Designing an antibody Fv against an OsmC family peroxiredoxin

The target is an OsmC family peroxiredoxin from Bacillaceae: MLIASAAACYTSVLVSMIESRDLPVVDVAVDSEGLTSDDEFKIIHHPRIVLSEKATEKQIQSANRICAAADRGCTVANLLKKADVKIEVQGEIFTK

The starting Fv, with its heavy chain (HC) and light chain (LC) each numbered sequentially, is: VH: EVQLVESGGALVQPGRSLRLSCAASGFTFKNAFMHWVRQAPGKGLEWVSGINIKGRSLGYADSVKGRFTISRDNAKNSLYLQVNSLRAEDTALYYCVKDLSFVSITPDFDGGLDYWGQGTLVTVSS VL: DIVMTQFPLSLPVTPGEPASISCRSSQSHGGSPSNLELDWYLQKPGQSPQLLIYLASFQASGVPDRFSGSGSGTDFTLKISRVEAEDVGVYYCMQLSDPDTFGQGTRLEIK

Computed backbone of the complex, before any changes:
Amino acid sequence: MLIASAAACYTSVLVSMIESRDLPVVDVAVDSEGLTSDDEFKIIHHPRIVLSEKATEKQIQSANRICAAADRGCTVANLLKKADVKIEVQGEIFTK
Amino acid sequence: EVQLVESGGALVQPGRSLRLSCAASGFTFKNAFMHWVRQAPGKGLEWVSGINIKGRSLGYADSVKGRFTISRDNAKNSLYLQVNSLRAEDTALYYCVKDLSFVSITPDFDGGLDYWGQGTLVTVSS
Amino acid sequence: DIVMTQFPLSLPVTPGEPASISCRSSQSHGGSPSNLELDWYLQKPGQSPQLLIYLASFQASGVPDRFSGSGSGTDFTLKISRVEAEDVGVYYCMQLSDPDTFGQGTRLEIK
């Protein structure tokens, strides 16, 4: 439940940012996982963005910035961070 | 703490070459896009070049294209700018600049050009 | 090449009052990351530039809430809701394009 809410929020912000920047996107998917230990809870988002083979290095750079910024634009993530949840983003950008 | 220390700036005659270096610490250098930005005395900022995590150039400003070459050595946490055929208009303070780290790192790093060195001064004068 | 034009070039303000700086791109390129890939930087006297806003509207860490960015396409704005004495310096926009391009700068001064 908590991981699904975080993933949905992240994905919603990510897709919105991609659309507003008019990147040559072929596909977007996000898989998220939760890791627990005695002293911490961590969420890892794995966005995968497939860009058209015509994408420039600048467009790939933009996609990387967006993957990171989407976490900062996510209200669920910001609330979780106040509760000392650690959040990582491990994105992959492909061209096709 | 992120530190970027530039070196290699000098007073040189037109037509000469220099190699600018930037030693990086306090972050995972191999995961960050890096840039050179210059500022002529009393003037504004000019982006010179950038480089991705694999060492592929992000391009060059038209004013330096064909004369300058950006490179990196991830084993040494170092960024370089080879500046050839120097002209008077290349006189500037050259900043080493960190871009957003590749997203396999914690997302507390900001986007954009978030850390700048103090710069190394290149003066081209006859 | 894209030209980034800032206005005003000089902005005298009274402390406590709002300020607004505009940045305009000479062209908007469809499919280009330059549409919203705009950053704002402040260079305080004698210092290296510091990032204020990235991706048009996201505040960098440690930047006071009085700074905000907006805009899209070719027109972008940096706003300061209440100018403080420490905000003096030169403000630059930069568009992530080919090549990355800075505006000419806006000097904010206390009147």

None of these binders has been made or tested, so all structures and binding effects are predictions.

Taken together, HC H35L in CDR-H1 and HC P107R in CDR-H3 appear binding-neutral in the prediction. The histidine only grazes target Q61, whereas the proline rests against target D71, I87, E88 and V89. Neither replacement finds a steady partner. New packing elsewhere, of HC F102 on target G91 and LC L55 on target I66, may compensate. The starting design remains the best design so far.

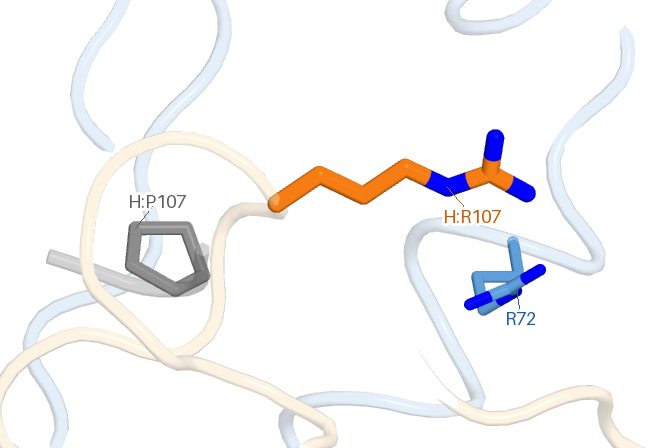
HC P107R near target R72, with the old binder laid onto the new pose, the old side chain gray, the new one orange and the target residue blue. These views use one predicted model apiece and draw its polar contacts as dashes; a bond that most other predictions lack is treated as absent in the text.

As for HC L58N in CDR-H2 with HC I105Q in CDR-H3, the binder is predicted to bind about as well as before. The asparagine keeps the leucine's contact with target E57 and adds a hydrogen bond to target Q61, while HC position 105 goes from brushing target V89 to brushing E88. The new bond may do little more than replace one with water. Neither substitution is kept.

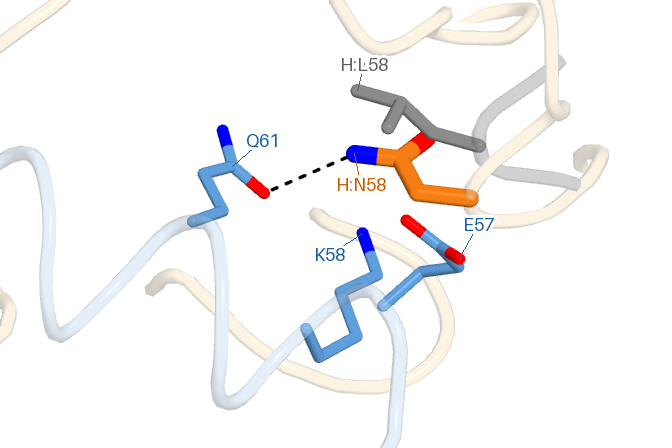
HC L58N with target E57, K58 and Q61.

According to the prediction, HC P107V with LC F58S in CDR-L2 makes the binder worse at holding the target. Valine loses the proline's packing, and serine gives up the ring's contact with target M17, scarcely reaching A69. Since the first variant tolerates losing the proline, the missing phenylalanine is the likelier cause, though it is not tested alone.

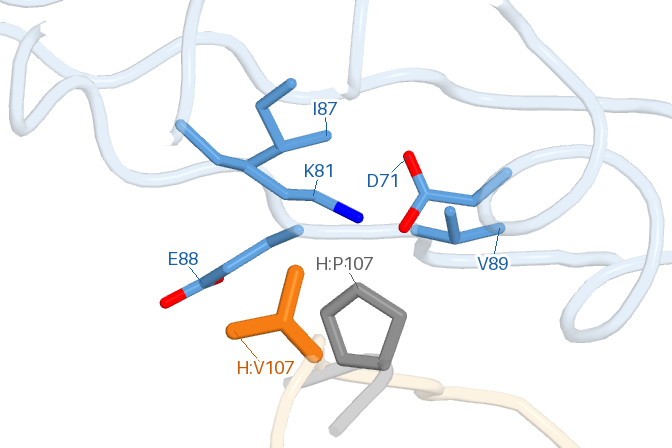
HC P107V with target D71, K81, I87, E88 and V89.

From what the model says, HC D99E in CDR-H3 with LC F58L likely has no effect on binding, and the pair is not kept. The longer acid retains the hydrogen bond to target Q61 and forms a salt bridge with target R65. Leucine loses the contact with target M17 just as serine does, so either the salt bridge offsets that loss or a nonpolar side chain is enough at LC position 58.

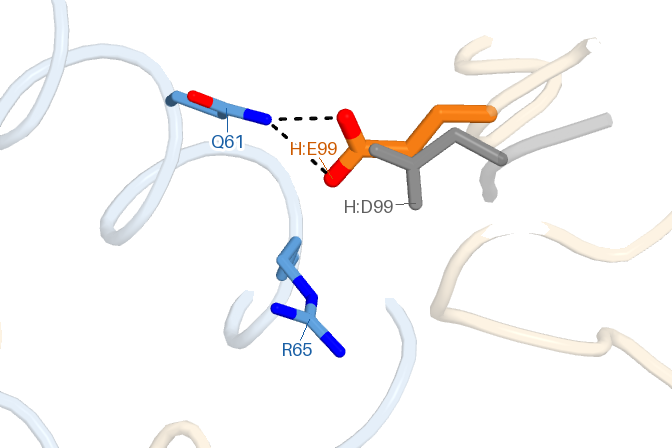
HC D99E with target Q61 and R65.

The predicted affinity of the variant with HC P107T and LC S61W, in CDR-L2, comes out even with the best design so far. Threonine lies against target K86 and I87, preserving part of the proline's footprint. Tryptophan packs against target R72, which the serine hardly reaches, but the framework residue LC Y54 loses its hydrogen bond to that arginine. The gains and losses seem to cancel, and the starting design stays.

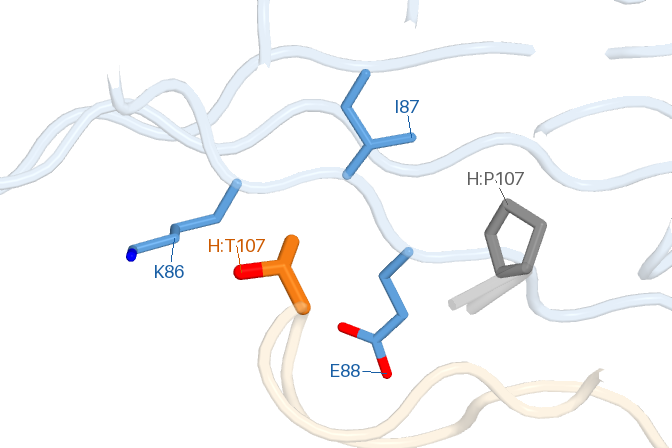
HC P107T with target K86, I87 and E88, the old binder laid onto the new pose.

Taken as a pair, HC L100Y in CDR-H3 and LC Y54D appear to disfavor binding in the model. The new tyrosine hydrogen-bonds to the backbone of target R65 but loses the leucine's contact with A68. The aspartate turns a hydrogen bond with target R72 into a salt bridge. Meanwhile, LC E37 loses its salt bridge to target R65, and LC Q59 its backbone hydrogen bond to target R72. The new polar contacts may cost more than they return.

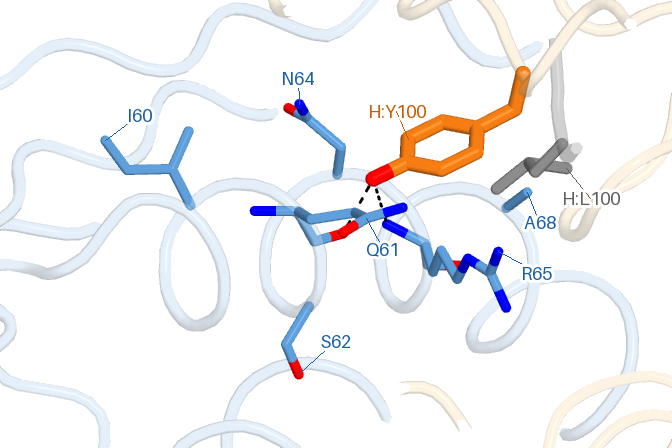
HC L100Y among target I60, Q61, S62, N64, R65 and A68.

As for HC S104F in CDR-H3 with LC S34V in CDR-L1, the binder ends up binding better in the prediction. Valine packs against target K58, where the serine has no steady contact, plausibly using the lysine's hydrocarbon stem. The phenylalanine, like the serine before it, only skims the target strand around V89. Hydrogen bonds also appear from the HC G111 backbone to target R65 and from LC N35 to the backbone of target S20. The credit cannot be divided, and both substitutions are carried forward as the best design so far.

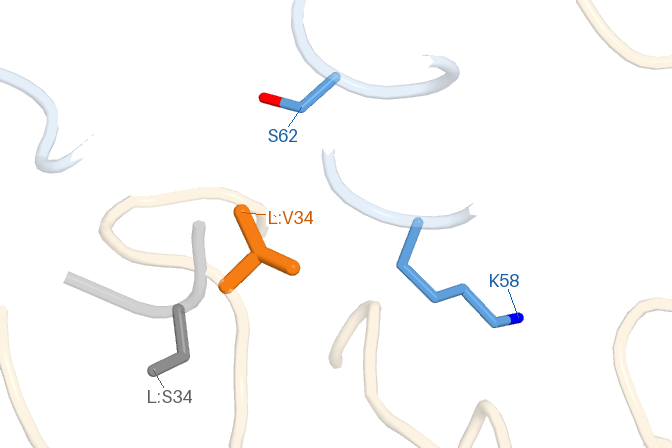
LC S34V with target K58 and S62.

According to the prediction, HC V103L in CDR-H3 with LC L36N in CDR-L1 makes the binder no better or worse at holding the target. HC position 103 stays on the fringe of target Q90 and G91. The asparagine maintains contact with target R21 and bonds to the backbone of S20, but HC R56 loses its salt bridge to target E57 and HC G111 its bond to target R65. This seemingly even trade is not kept.

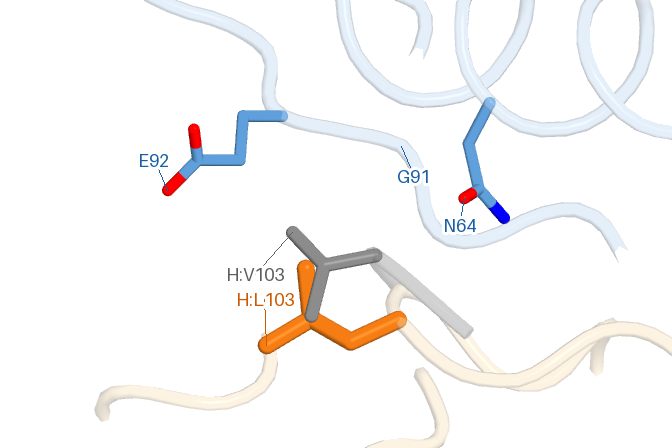
HC V103L with target N64, G91 and E92.

From what the model says, HC V103Y with LC F58D likely diminishes binding. The tyrosine extends to target E92, while the aspartate lies against target R72 and abandons the phenylalanine's partners, M17 and A69. HC D99 also loses the salt bridge it now makes with target R65. Serine and aspartate at LC position 58 both accompany a decline and leucine does not, which suggests a preference for nonpolar side chains.

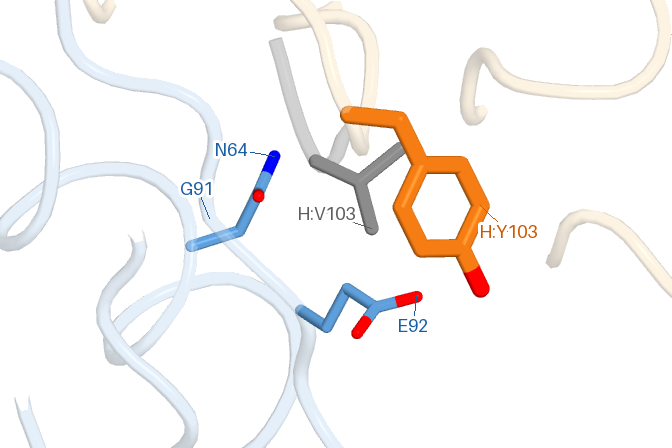
HC V103Y with target N64, G91 and E92.

The computed affinity of the variant with HC L100P and LC N35K, in CDR-L1, comes out ahead of the best design so far. Lysine exchanges the bond to the backbone of target S20 for packing on R21 and a salt bridge with D22. Proline gives up the leucine's packing on target N64, R65 and A68, but its backbone hydrogen-bonds to N64. The charge pair, a stiffer CDR-H3 or both could be responsible. Both substitutions join the best design so far.

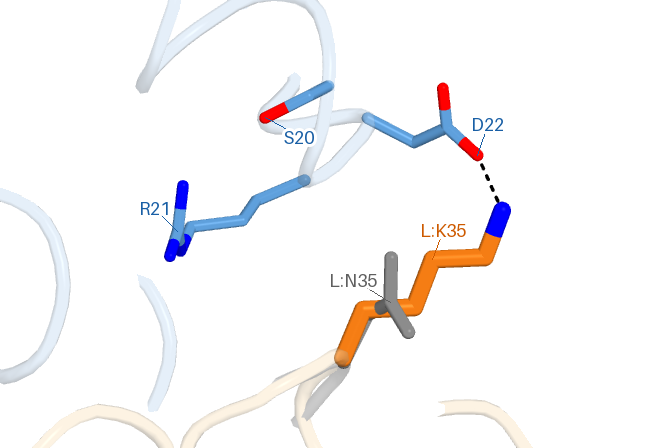
LC N35K with target S20, R21 and D22.

Taken together, HC T106Y in CDR-H3 and LC P33N in CDR-L1 are predicted to disfavor binding. The threonine only grazes target I87, and the proline and both replacements make no steady contact, so their own contacts explain little. Elsewhere, HC P107 loses a backbone hydrogen bond to target R72 and LC L55 comes away from target R21, hinting at altered loop shapes.

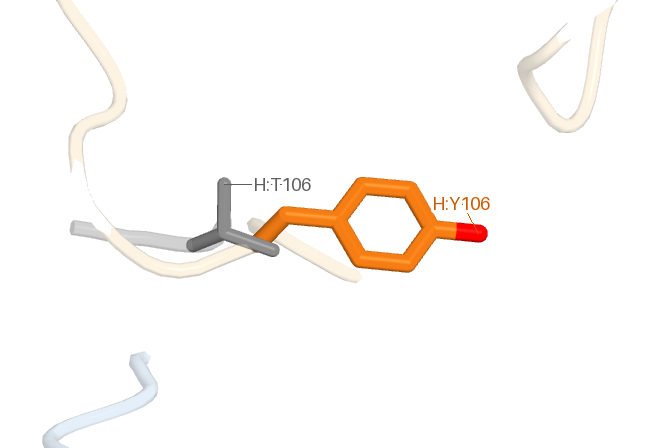
HC T106Y, with no target residue close enough to be drawn.

As for HC T106Y with LC L96S in CDR-L3, the modelled binder ends up binding far worse. The tyrosine has only marginal contact with target I87 and E88. Serine hydrogen-bonds to target R65 but forfeits the leucine's packing on K58 and Q61. LC V34 also loses its packing on target K58, and HC D99 on target Q61. The drop exceeds that of the previous HC T106Y variant, suggesting that the leucine supports this whole patch.

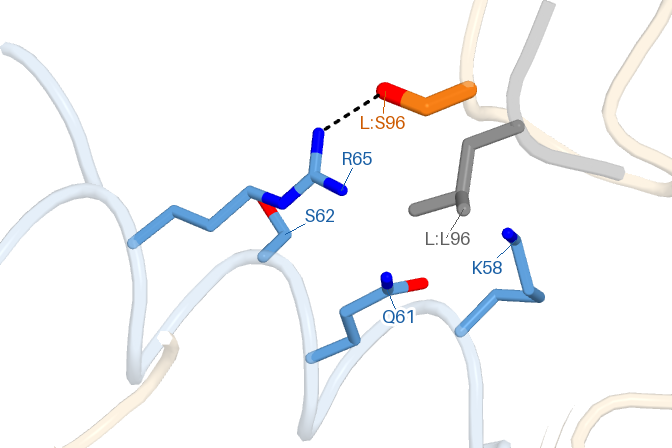
LC L96S with target K58, Q61, S62 and R65.

According to the prediction, LC P33N with LC D100N in CDR-L3 makes the binder far worse at holding the target. LC position 33 again has no steady partner. At LC position 100, asparagine keeps the aspartate's shape but lacks its charge, and the salt bridge to target K58 disappears, along with the packing of LC V34 on that lysine. The lost charge is the most direct explanation, although LC P33N may contribute.

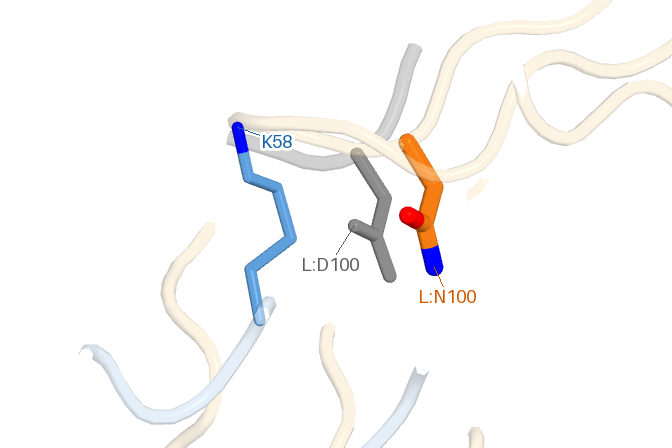
LC D100N with target K58.

From what the model says, HC T106Y with HC G111Y, both in CDR-H3, likely weakens binding. HC Y106 has no steady partner. HC Y111 packs against target R65 and A68 in place of the glycine's backbone bond to R65, and the backbone bonds of HC P100 to target N64 and HC P107 to target R72 go too. The loop may not accommodate such bulk, but HC T106Y accompanies a decline in every pairing, so the glycine's role is uncertain.

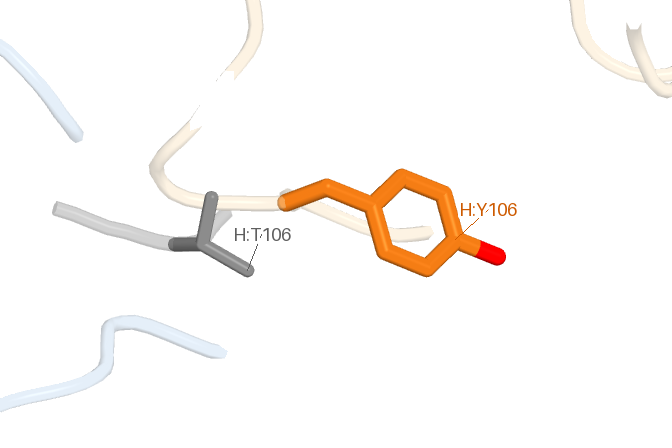
HC T106Y, with no target residue within drawing distance.

The predicted affinity of the variant with HC F109W in CDR-H3 and LC L96Y comes out far behind the best design so far. Tryptophan preserves the backbone bond to target R72 and adds contact with A68. Tyrosine settles on target R65, leaving the leucine's partners K58 and Q61, and HC D99 loses its salt bridge to target R65. A smaller and a larger residue at LC position 96 both accompany steep declines, which suggests that leucine's fit matters.

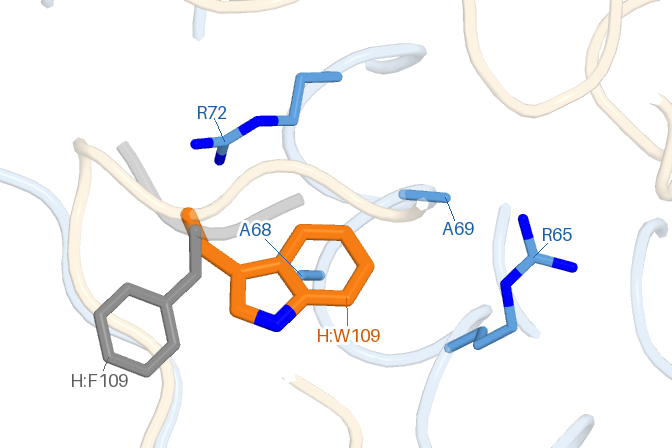
HC F109W with target R65, A68, A69 and R72.

Taken as a pair, HC F104L and LC L36R appear to disfavor binding in the model. In the best design so far, the phenylalanine lies across target E88 and Q90, whereas leucine covers only Q90. The arginine still packs against target R21 but brings like charges together. Either change could underlie the loss of backbone hydrogen bonds from CDR-H3 to target N64 and R72.

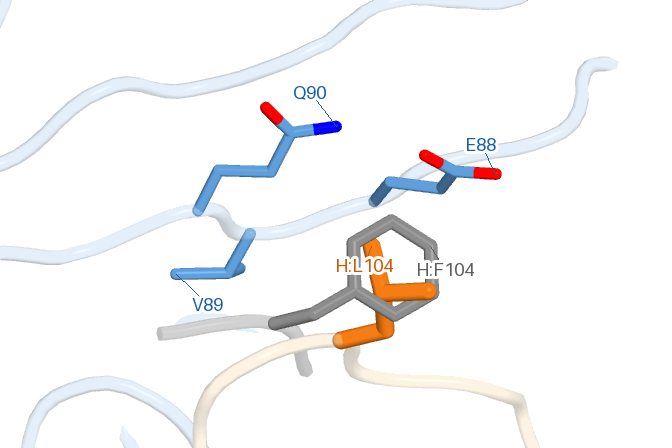
HC F104L with target E88, V89 and Q90.

As for HC V103M with HC G112A, both in CDR-H3, the binder is expected to bind about as well as before. Both positions touch the target only lightly, before and after. The loop gains packing on target N64, R65 and E88 while losing contact with I93 and backbone bonds to N64 and R72. The rearrangement seems to balance out and is not kept.

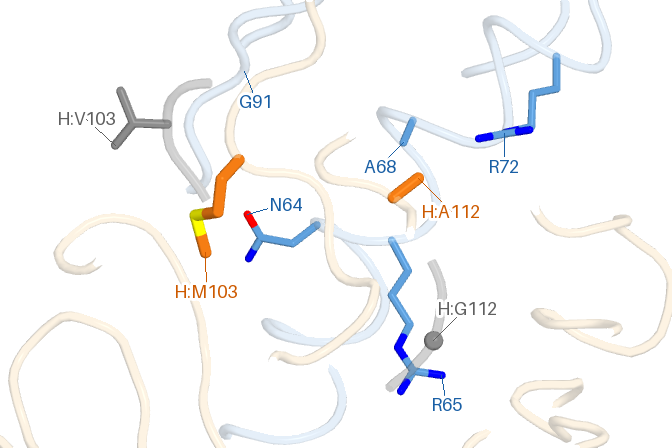
HC V103M and HC G112A with target N64, R65, A68, R72 and G91.

According to the prediction, HC D110I in CDR-H3 with LC K35Y makes the binder far worse at holding the target. Isoleucine loses the aspartate's salt bridge to target R72. Tyrosine loses the lysine's salt bridge to target D22 and only brushes R21. Backbone bonds from HC P100 and HC G111 also vanish. Removing charge pairs is the probable cause, though the share of each is unknown.

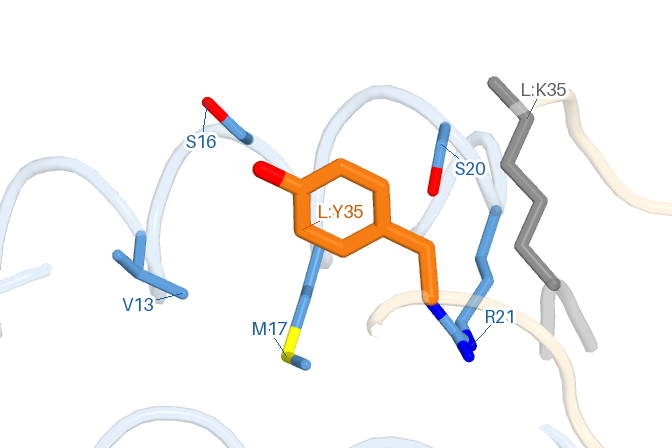
LC K35Y with target V13, S16, M17, S20 and R21, the old binder laid onto the new pose.

The best design overall carries HC L100P, HC S104F, LC S34V and LC N35K. It is predicted to bind far better than the start, with moderate confidence in its modelled interface. Its sequence is: VH: EVQLVESGGALVQPGRSLRLSCAASGFTFKNAFMHWVRQAPGKGLEWVSGINIKGRSLGYADSVKGRFTISRDNAKNSLYLQVNSLRAEDTALYYCVKDPSFVFITPDFDGGLDYWGQGTLVTVSS VL: DIVMTQFPLSLPVTPGEPASISCRSSQSHGGSPVKLELDWYLQKPGQSPQLLIYLASFQASGVPDRFSGSGSGTDFTLKISRVEAEDVGVYYCMQLSDPDTFGQGTRLEIK

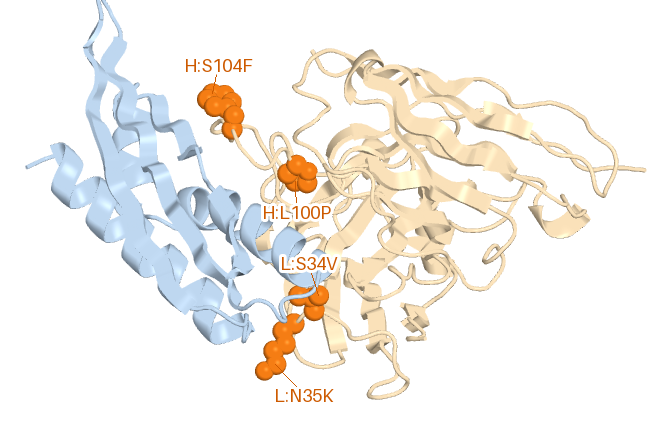
The final complex, with the target pale blue, the binder pale orange and the side chains that differ from the start as orange spheres.

The predictions favor a binder that answers the target's charges. Acidic side chains meet the basic residues of one target helix: LC D100 pairs with target K58, HC D99, LC E37 and LC D39 with target R65, and HC D110 with target R72. A lysine at LC position 35 complements target D22. Around these pairs, the predictions favor nonpolar packing, with LC L96 on target K58 and Q61, LC V34 on target K58, LC F58 on target M17 and A69, and HC F104 on target E88 and Q90. They also favor a CDR-H3 whose backbone can bond to target N64, R65 and R72, as it does with proline at HC position 100 and glycine at 111.

The changes to avoid, by these predictions, are removing the charge of LC D100, HC D110 or LC K35, putting serine or tyrosine at LC position 96, making LC position 58 small and polar, and placing tyrosine at HC position 106. Because the substitutions come in pairs, each of these preferences is an inference. Across the variants, an added hydrogen bond or salt bridge often brings no predicted gain when existing contacts are lost along with it.